# A nanobody against a helix and loop of a DUF2249 protein

A leucine near the end of a helix sits in the middle of the site studied here, on a bacterial DUF2249 domain-containing protein. The binder was a nanobody (VHH), numbered sequentially along its chain, as was the target. All structures and binding outcomes were computational estimates, and none was measured.

Target sequence: MQTYAKVINVPDFPPKEKHPTIFNGFDELASGEMMMIVNDHDPRPLLYQFMLERPEQFSWEYLEEGPETWKVAISKK

Starting nanobody: QVQLVESGGALVQPGGSLRLSCAASGFTLEVLIVRWYRQAPGKEREWVAGMIISVDFTSYEDSVKGRFTISRDDARNTVYLQMNSLKPEDTAVYYCNVKKKRNYWGQGTQVTVSS

Predicted complex (target, then binder):
Amino acid sequence: MQTYAKVINVPDFPPKEKHPTIFNGFDELASGEMMMIVNDHDPRPLLYQFMLERPEQFSWEYLEEGPETWKVAISKK
Amino acid sequence: QVQLVESGGALVQPGGSLRLSCAASGFTLEVLIVRWYRQAPGKEREWVAGMIISVDFTSYEDSVKGRFTISRDDARNTVYLQMNSLKPEDTAVYYCNVKKKRNYWGQGTQVTVSS
Repeated sequence: MQTYAKVINVPDFPPKEKHPTIFNGFDELASGEMMMIVNDHDPRPLLYQFMLERPEQFSWEYLEEGPETWKVAISKK
Repeated sequence: QVQLVESGGALVQPGGSLRLSCAASGFTLEVLIVRWYRQAPGKEREWVAGMIISVDFTSYEDSVKGRFTISRDDARNTVYLQMNSLKPEDTAVYYCNVKKKRNYWGQGTQVTVSS
């Protein structure tokens, strides 16, 4: 059973708060910890933001791929 | 081998504009991730803007969003950072970063925004 240090339900946040909430959550993770992102659509743009802003610091795994609920595990290296 | 040459840094008045260039050799831009960083004296290097060329995705740090634009010229194998409405807080050495097998950095180009 996977244990997540943080679970963030992205639709709960206003658009302006989504990026800081997610990235602050990631930065607070210890090496080897993971967080789960829950969203109502494919969060593929978030993957691209991580690739640009936190290169070589994370891994990304889809846990559920819609159509109504999308879940991604983001692990800190 | 991959080489990056940055240019375009200058002294400019607040509200002015500059265009920085990052000319690349030894690869094609089609498959690369390009990032611009900046470092002010006494501060840590910070990410400013980036482009994932293969999927035509761009993103910007909040403080520069709407003022800076990253673009590319594939014929010249060059990436640009257009900087508008410049503020004294934008004063820094600007660096181009490209990831291939390893990270490659340019030498940096100084941007100074001052009256």

That leucine, target L52, shares a helical surface with P45, Y48, Q49, M51 and E53, followed by loop residues P55 and E56. In the starting model, binder R35 of CDR1 hydrogen-bonded to the backbone of target M51 and L52, and framework W47 lay against target L52 and E53. CDR2 covered target Y48 with I52, V55 and F57, while K99 of CDR3 formed a salt bridge with target E56. Each mutant was compared with the parent sequence, the best design up to that point.

## The helix and the loop beyond it

I52V/N103I changed a CDR2 isoleucine resting on target Y48, M51 and L52, and a CDR3 asparagine that grazed target E56. The mutant was predicted to bind better and became the parent sequence. V52 kept only the contact with target L52, while I103 settled against target E56, probably along its aliphatic stem. Either mutation could have supplied the gain.

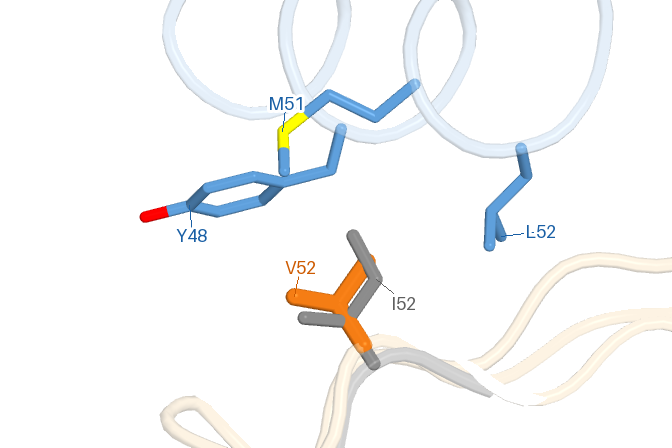
I52V beside target Y48, M51 and L52, with the old side chain gray, the new one orange and target residues blue. Only one of the repeated predictions is pictured each time, with dashes for its possible hydrogen bonds; the description keeps to bonds found in a majority of the models.

V55I added one carbon to a CDR2 side chain that leaned on target Y48. Binding was predicted to be worse, so valine stayed. I55 still met the tyrosine, but binder F57 lost touch with target P45, suggesting that the extra bulk nudged its neighbor out of place.

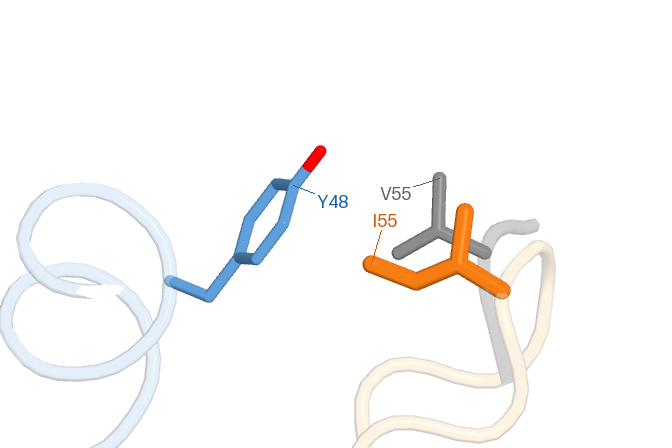
V55I beside target Y48.

K99Q removed the charge from a CDR3 lysine that, in the current parent sequence, only brushed target E56. This mutant was expected to be a stronger binder and was carried forward. Q99 made just a glancing contact with target P55. A lysine without a steady salt bridge may have been an unprofitable charge to hold at the interface.

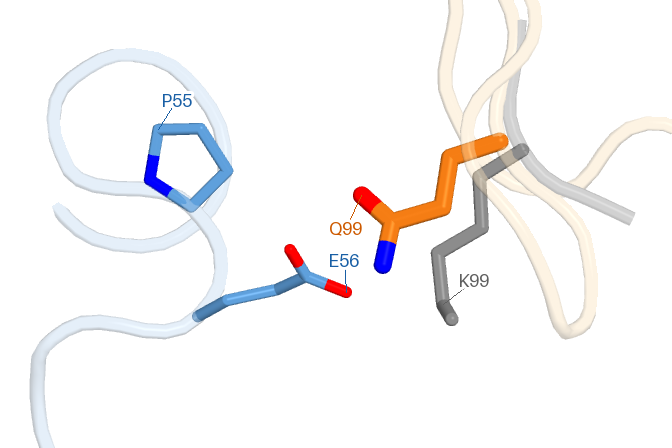
K99Q near target P55 and E56.

## The face over the helix

I33L/G50W/F57G/I103L altered binder I33, which lay on target M51; G50, which skimmed target L52; F57, which covered target P45, Y48 and L52; and I103, beside target E56. The mutant was predicted to bind far worse and was dropped. It could not be placed reliably on the target. Crowding by tryptophan and loss of the phenyl ring were both plausible causes.

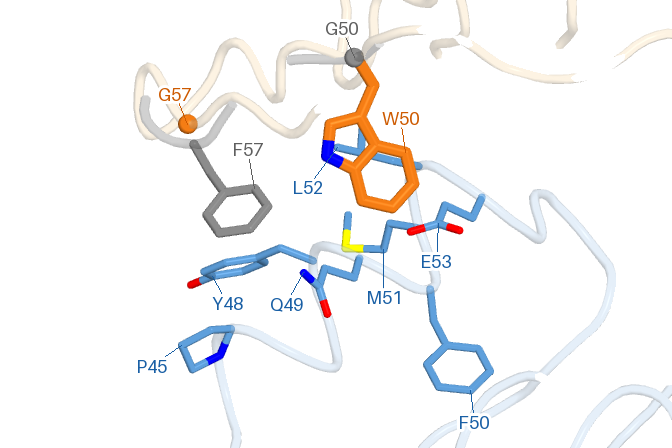
G50W and F57G overlaid on the parent pose, with target P45, Y48, M51 and L52.

R35V replaced the CDR1 arginine that hydrogen-bonded to the backbone of target M51 and L52 and lay against L52 and P55. A far weaker binder was expected, and arginine was retained. No dependable binding mode emerged. Carbonyls at the end of a helix often lack hydrogen-bond partners, and valine would have neither the reach nor the donors to serve them.

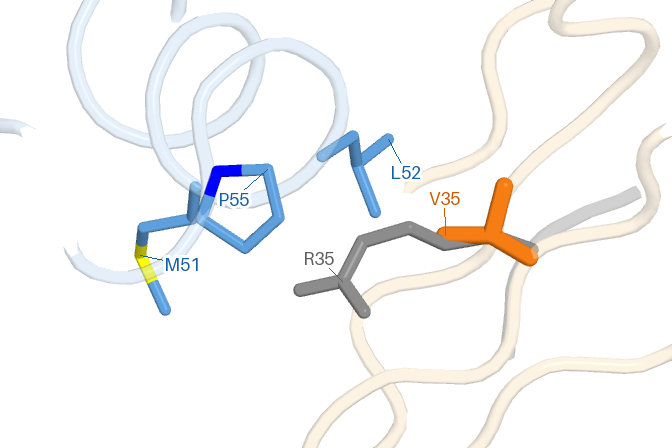
R35V with target M51, L52 and P55.

F57V shrank the CDR2 side chain spanning target P45, Y48 and L52. The mutant was predicted to bind much worse and was set aside. V57 reached only target Y48, apparently too small to cover successive helical turns as the ring had.

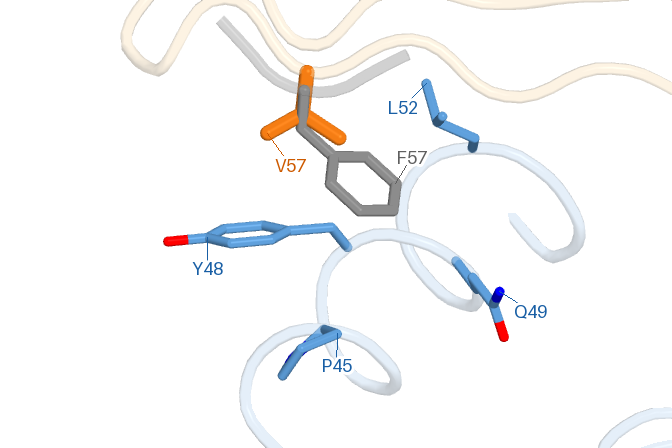
F57V with target P45, Y48, Q49 and L52.

## Around the rim

E30S/L32A/I53M/S54K changed two CDR1 and two CDR2 residues, none in lasting contact with the target. Predicted to bind better, this mutant became the parent sequence. The new side chains also stayed clear of the target, but binder W47 gained a hydrogen bond to the backbone of target L52. The effect was presumably indirect, perhaps through loop shape, and could not be assigned to one mutation.

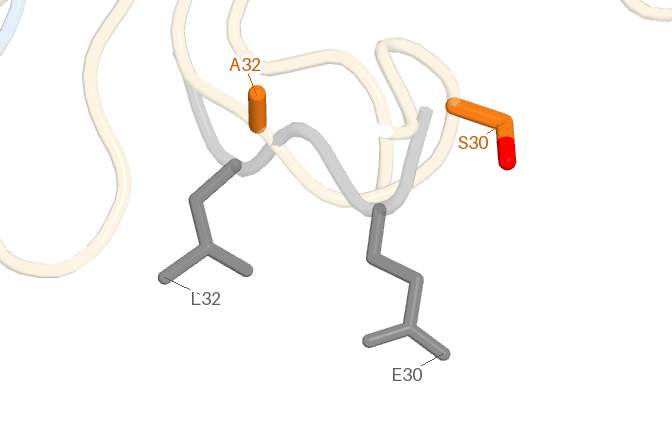
E30S and L32A, with the old binder overlaid on the new pose and no target residue close enough to draw.

V52E/S59K put charges into CDR2, where valine rested on target Y48 and L52 and serine lightly touched target Q49, L52 and E53. The result was expected to be a weaker binder and was not kept. E52 lay against target M51, while K59 met target Q49 and formed a salt bridge with E53. That ion pair may not have repaid the cost of a carboxylate on a hydrophobic patch.

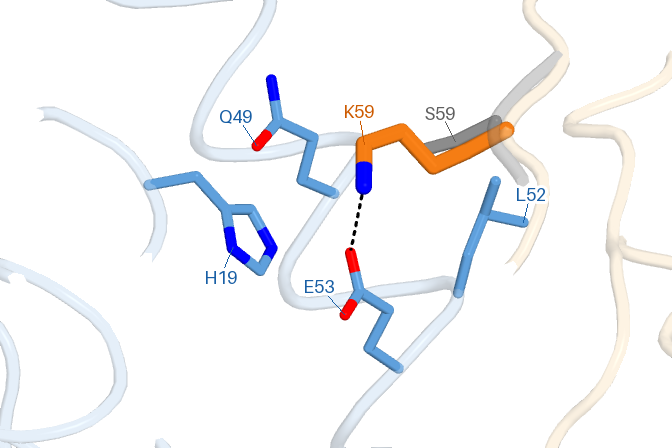
S59K with target H19, Q49, L52 and E53.

V31N/D56G/Q99D/I103N combined mutations at binder V31 and D56, both away from the target, with others at Q99, which grazed target P55 and E56, and I103, which lay on E56. Predicted binding was far worse, and the parent sequence stood. N31, G56 and D99 made no lasting contact, and N103 only brushed target E56. Lost packing and repulsion between D99 and that glutamate may both have contributed.

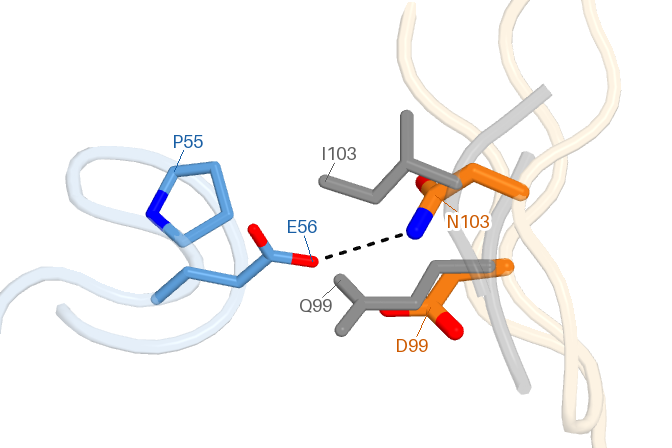
I103N and Q99D near target P55 and E56.

## Facing the end of the helix

G50N gave a side chain to the CDR2 glycine that skimmed target L52. The mutant was expected to be a much weaker binder and was discarded. Its position on the target was uncertain. The glycine's value probably lay in the room it left for the target leucine, room that even asparagine would invade.

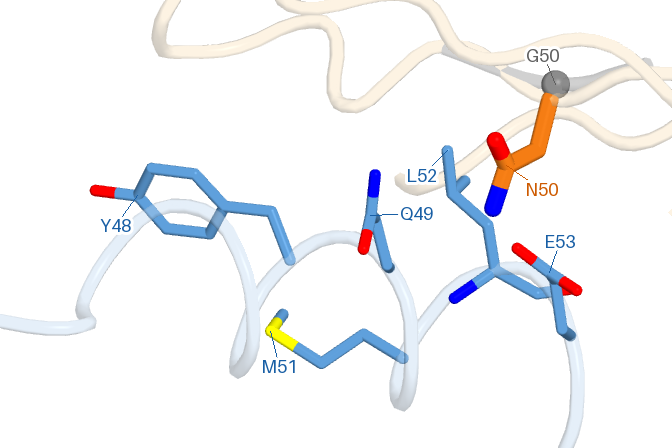
G50N overlaid on the parent pose, with target Y48, Q49, M51, L52 and E53.

R35W/V55L exchanged the arginine bonded to the backbone of target M51 and L52, along with the valine against target Y48. This pair was predicted to bind far worse and was rejected. No convincing complex was modelled. A rigid indole seemed unlikely to reproduce arginine's hydrogen bonds, though the larger residue at binder position 55 may have added to the loss.

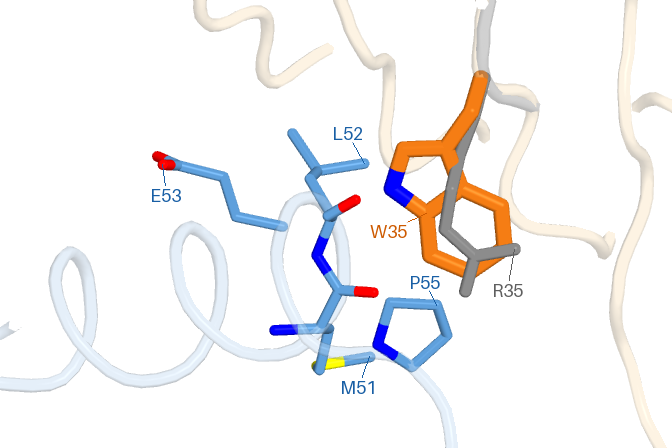
R35W overlaid on the parent pose, with target M51, L52, E53 and P55.

R35V was then made in the current parent sequence, where the arginine still held the backbone of target M51 and L52 and touched P55. It was predicted to bind far worse, so R35 remained. This time a pose was obtained, with V35 against target L52 but without the hydrogen bonds. Nonpolar contact alone appeared to be a poor substitute.

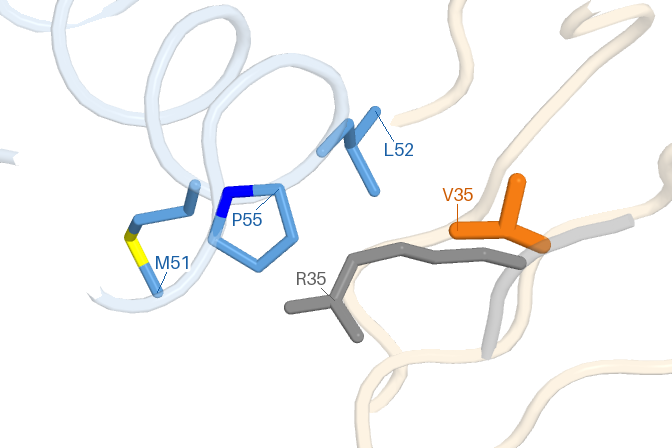
R35V beside target M51, L52 and P55.

I33L/G50D changed the CDR1 isoleucine lying on target M51 and the glycine next to target L52. The mutant was expected to be a far weaker binder and went no further. The nanobody adopted a different pose, with L33 against target D12 and F13 and D50 out of steady contact. An aspartate crowding the target leucine could explain the move, although I33L was not tested alone.

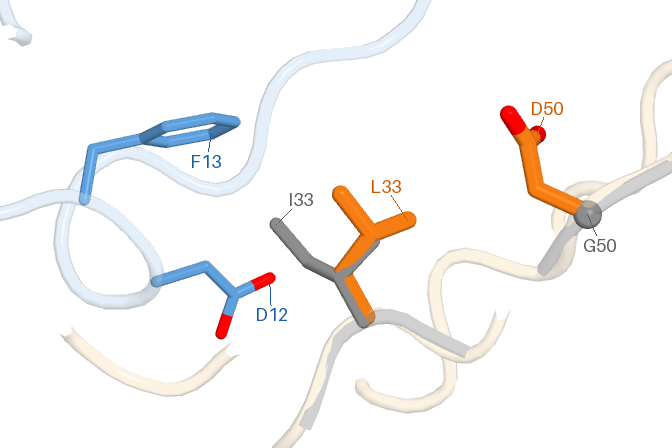
I33L and G50D, with the old binder overlaid on the new pose, near target D12 and F13.

## CDR3 and the target loop

Q99K/I103N restored the starting CDR3 residues, replacing a glutamine that brushed target P55 and E56 and an isoleucine resting on E56. Binding was predicted to be much worse, and neither reversion was kept. K99 formed a salt bridge with target E56 and N103 hydrogen-bonded to it, but binder R35 lost its bond to the backbone of target L52. Engaging the glutamate may have pulled the nanobody off a more valuable contact.

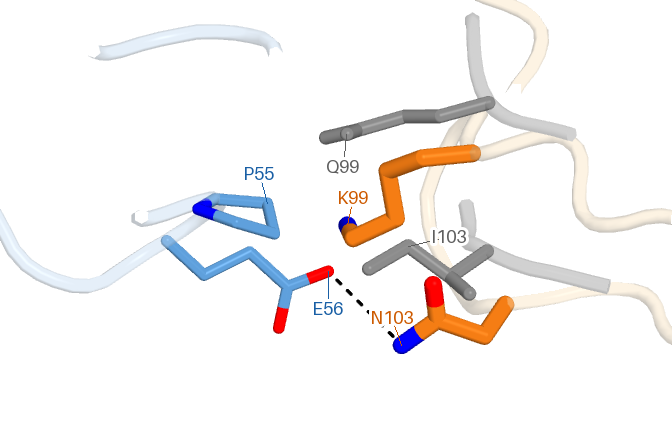
I103N and Q99K near target P55 and E56.

M51V/S59L/Q99Y/I103H changed the same CDR3 pair by the target loop, plus binder M51, which grazed target L52, and S59, which grazed target Q49, L52 and E53. A far weaker binder was expected, leaving the parent sequence unchanged. V51 still only grazed the leucine, L59 pressed against the serine's former neighbors, Y99 hydrogen-bonded to target E56, and H103 met target P55. However, binder R35 and W47 both lost packing against target L52, and W47 lost its hydrogen bond. Peripheral gains seemed to come at the center's expense.

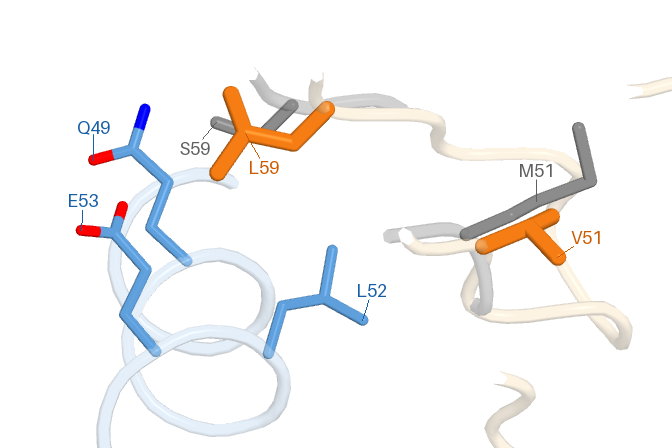
S59L and M51V with target Q49, L52 and E53.

## CDR2 along the helix

F57I/S59N replaced the ring that by now covered target P45, Y48, Q49 and L52, and the serine near target E53. The mutant was predicted to bind far worse and was dropped. N59 hydrogen-bonded to target E53, but I57 reached only Y48. As with valine, a branched aliphatic side chain apparently covered too little of the helix.

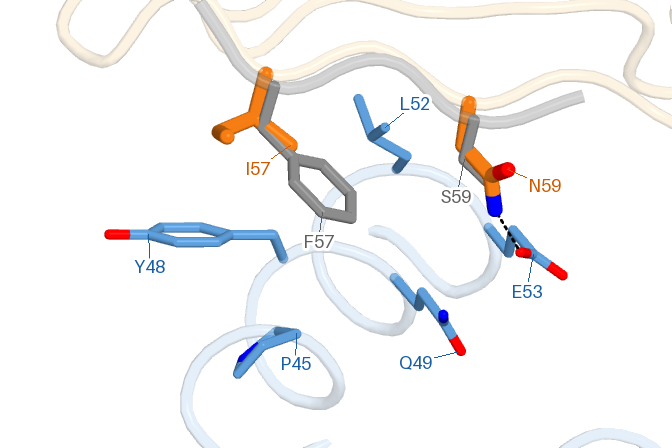
F57I and S59N with target P45, Y48, Q49, L52 and E53.

F57W/S59F enlarged both that phenylalanine and the serine skimming target Q49, L52 and E53. It was expected to be a much weaker binder and was not adopted. W57 held target Y48, Q49 and L52 but missed P45, while F59 lay against target H19, Q49 and E53. Two large rings may have been too much for this stretch.

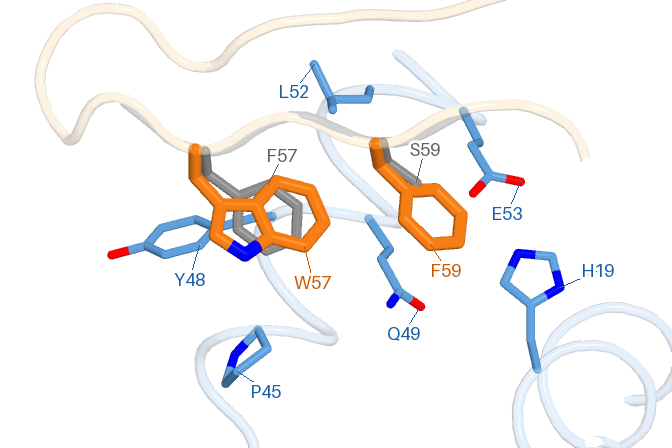
F57W and S59F with target H19, P45, Y48, Q49, L52 and E53.

F57W alone changed the ring over target P45, Y48, Q49 and L52 while leaving binder S59 in place. It was predicted to bind worse, so phenylalanine stayed. W57 again missed target P45, suggesting that shape mattered as well as aromatic surface. The smaller loss implied that S59F had added a penalty in the double mutant.

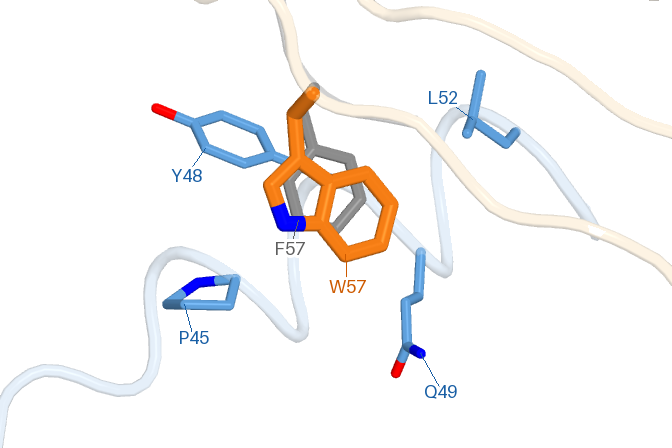
F57W with target P45, Y48, Q49 and L52.

V34I/G50R/M51A/V52F changed binder V34, G50 and M51, each in faint contact with target L52, and V52, which rested on target Y48 and L52. The mutant was predicted to bind far worse and was discarded. No trustworthy pose was found. Arginine and phenylalanine probably overfilled the space around the target leucine, though their effects were not separated.

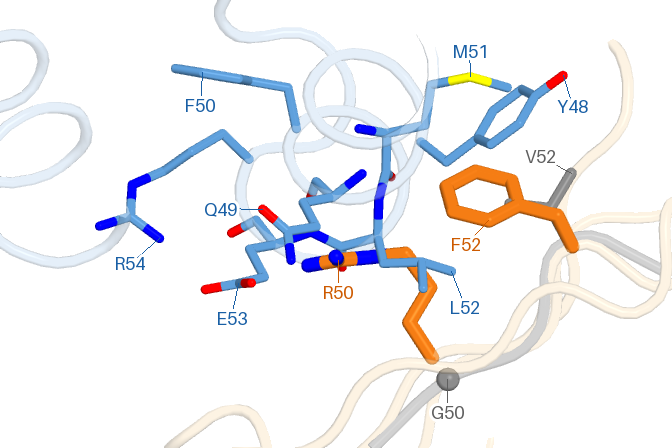
V52F and G50R overlaid on the parent pose, with target Y48, M51, L52 and E53.

## What this target wants

The best design carried E30S/L32A/I52V/I53M/S54K/K99Q/N103I. It was predicted to bind far better than the starting nanobody, with a confidently modelled interface.

Final sequence: QVQLVESGGALVQPGGSLRLSCAASGFTLSVAIVRWYRQAPGKEREWVAGMVMKVDFTSYEDSVKGRFTISRDDARNTVYLQMNSLKPEDTAVYYCNVQKKRIYWGQGTQVTVSS

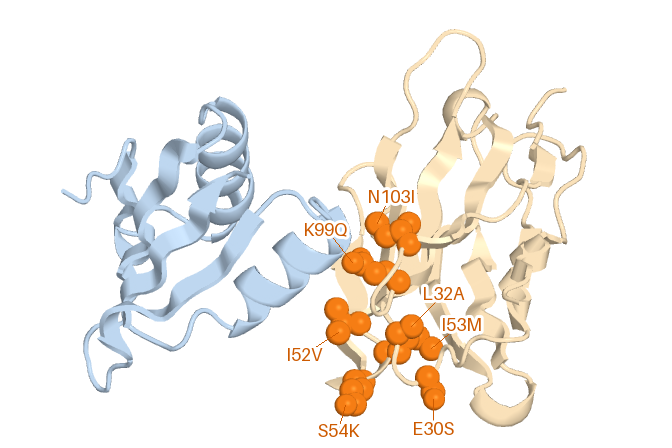
The final complex, with the target pale blue, the binder pale orange and side chains that differ from the start as orange spheres.

The predictions favored a binder built around target L52. Arginine at binder position 35 and tryptophan at 47 supplied hydrogen bonds to the backbone at the helix end, and glycine at 50 appeared to leave the necessary room. Along the helix, phenylalanine at binder position 57 spanned target P45, Y48, Q49 and L52 and outperformed both smaller and larger replacements. Compact valines at binder positions 52 and 55 met target Y48, and binder I33 covered target M51. Near the target loop, the predictions favored neutral glutamine at binder position 99, alongside isoleucine at 103 and a small serine at 59, although the last two were never tested singly.

The predictions argued against replacing binder R35, giving G50 a side chain, or adding bulk or charge over the helix's hydrophobic patch. Mutants with new salt bridges or hydrogen bonds to target E53 or E56 were all predicted to bind worse, so such bonds were no reason to give up the fit around target L52.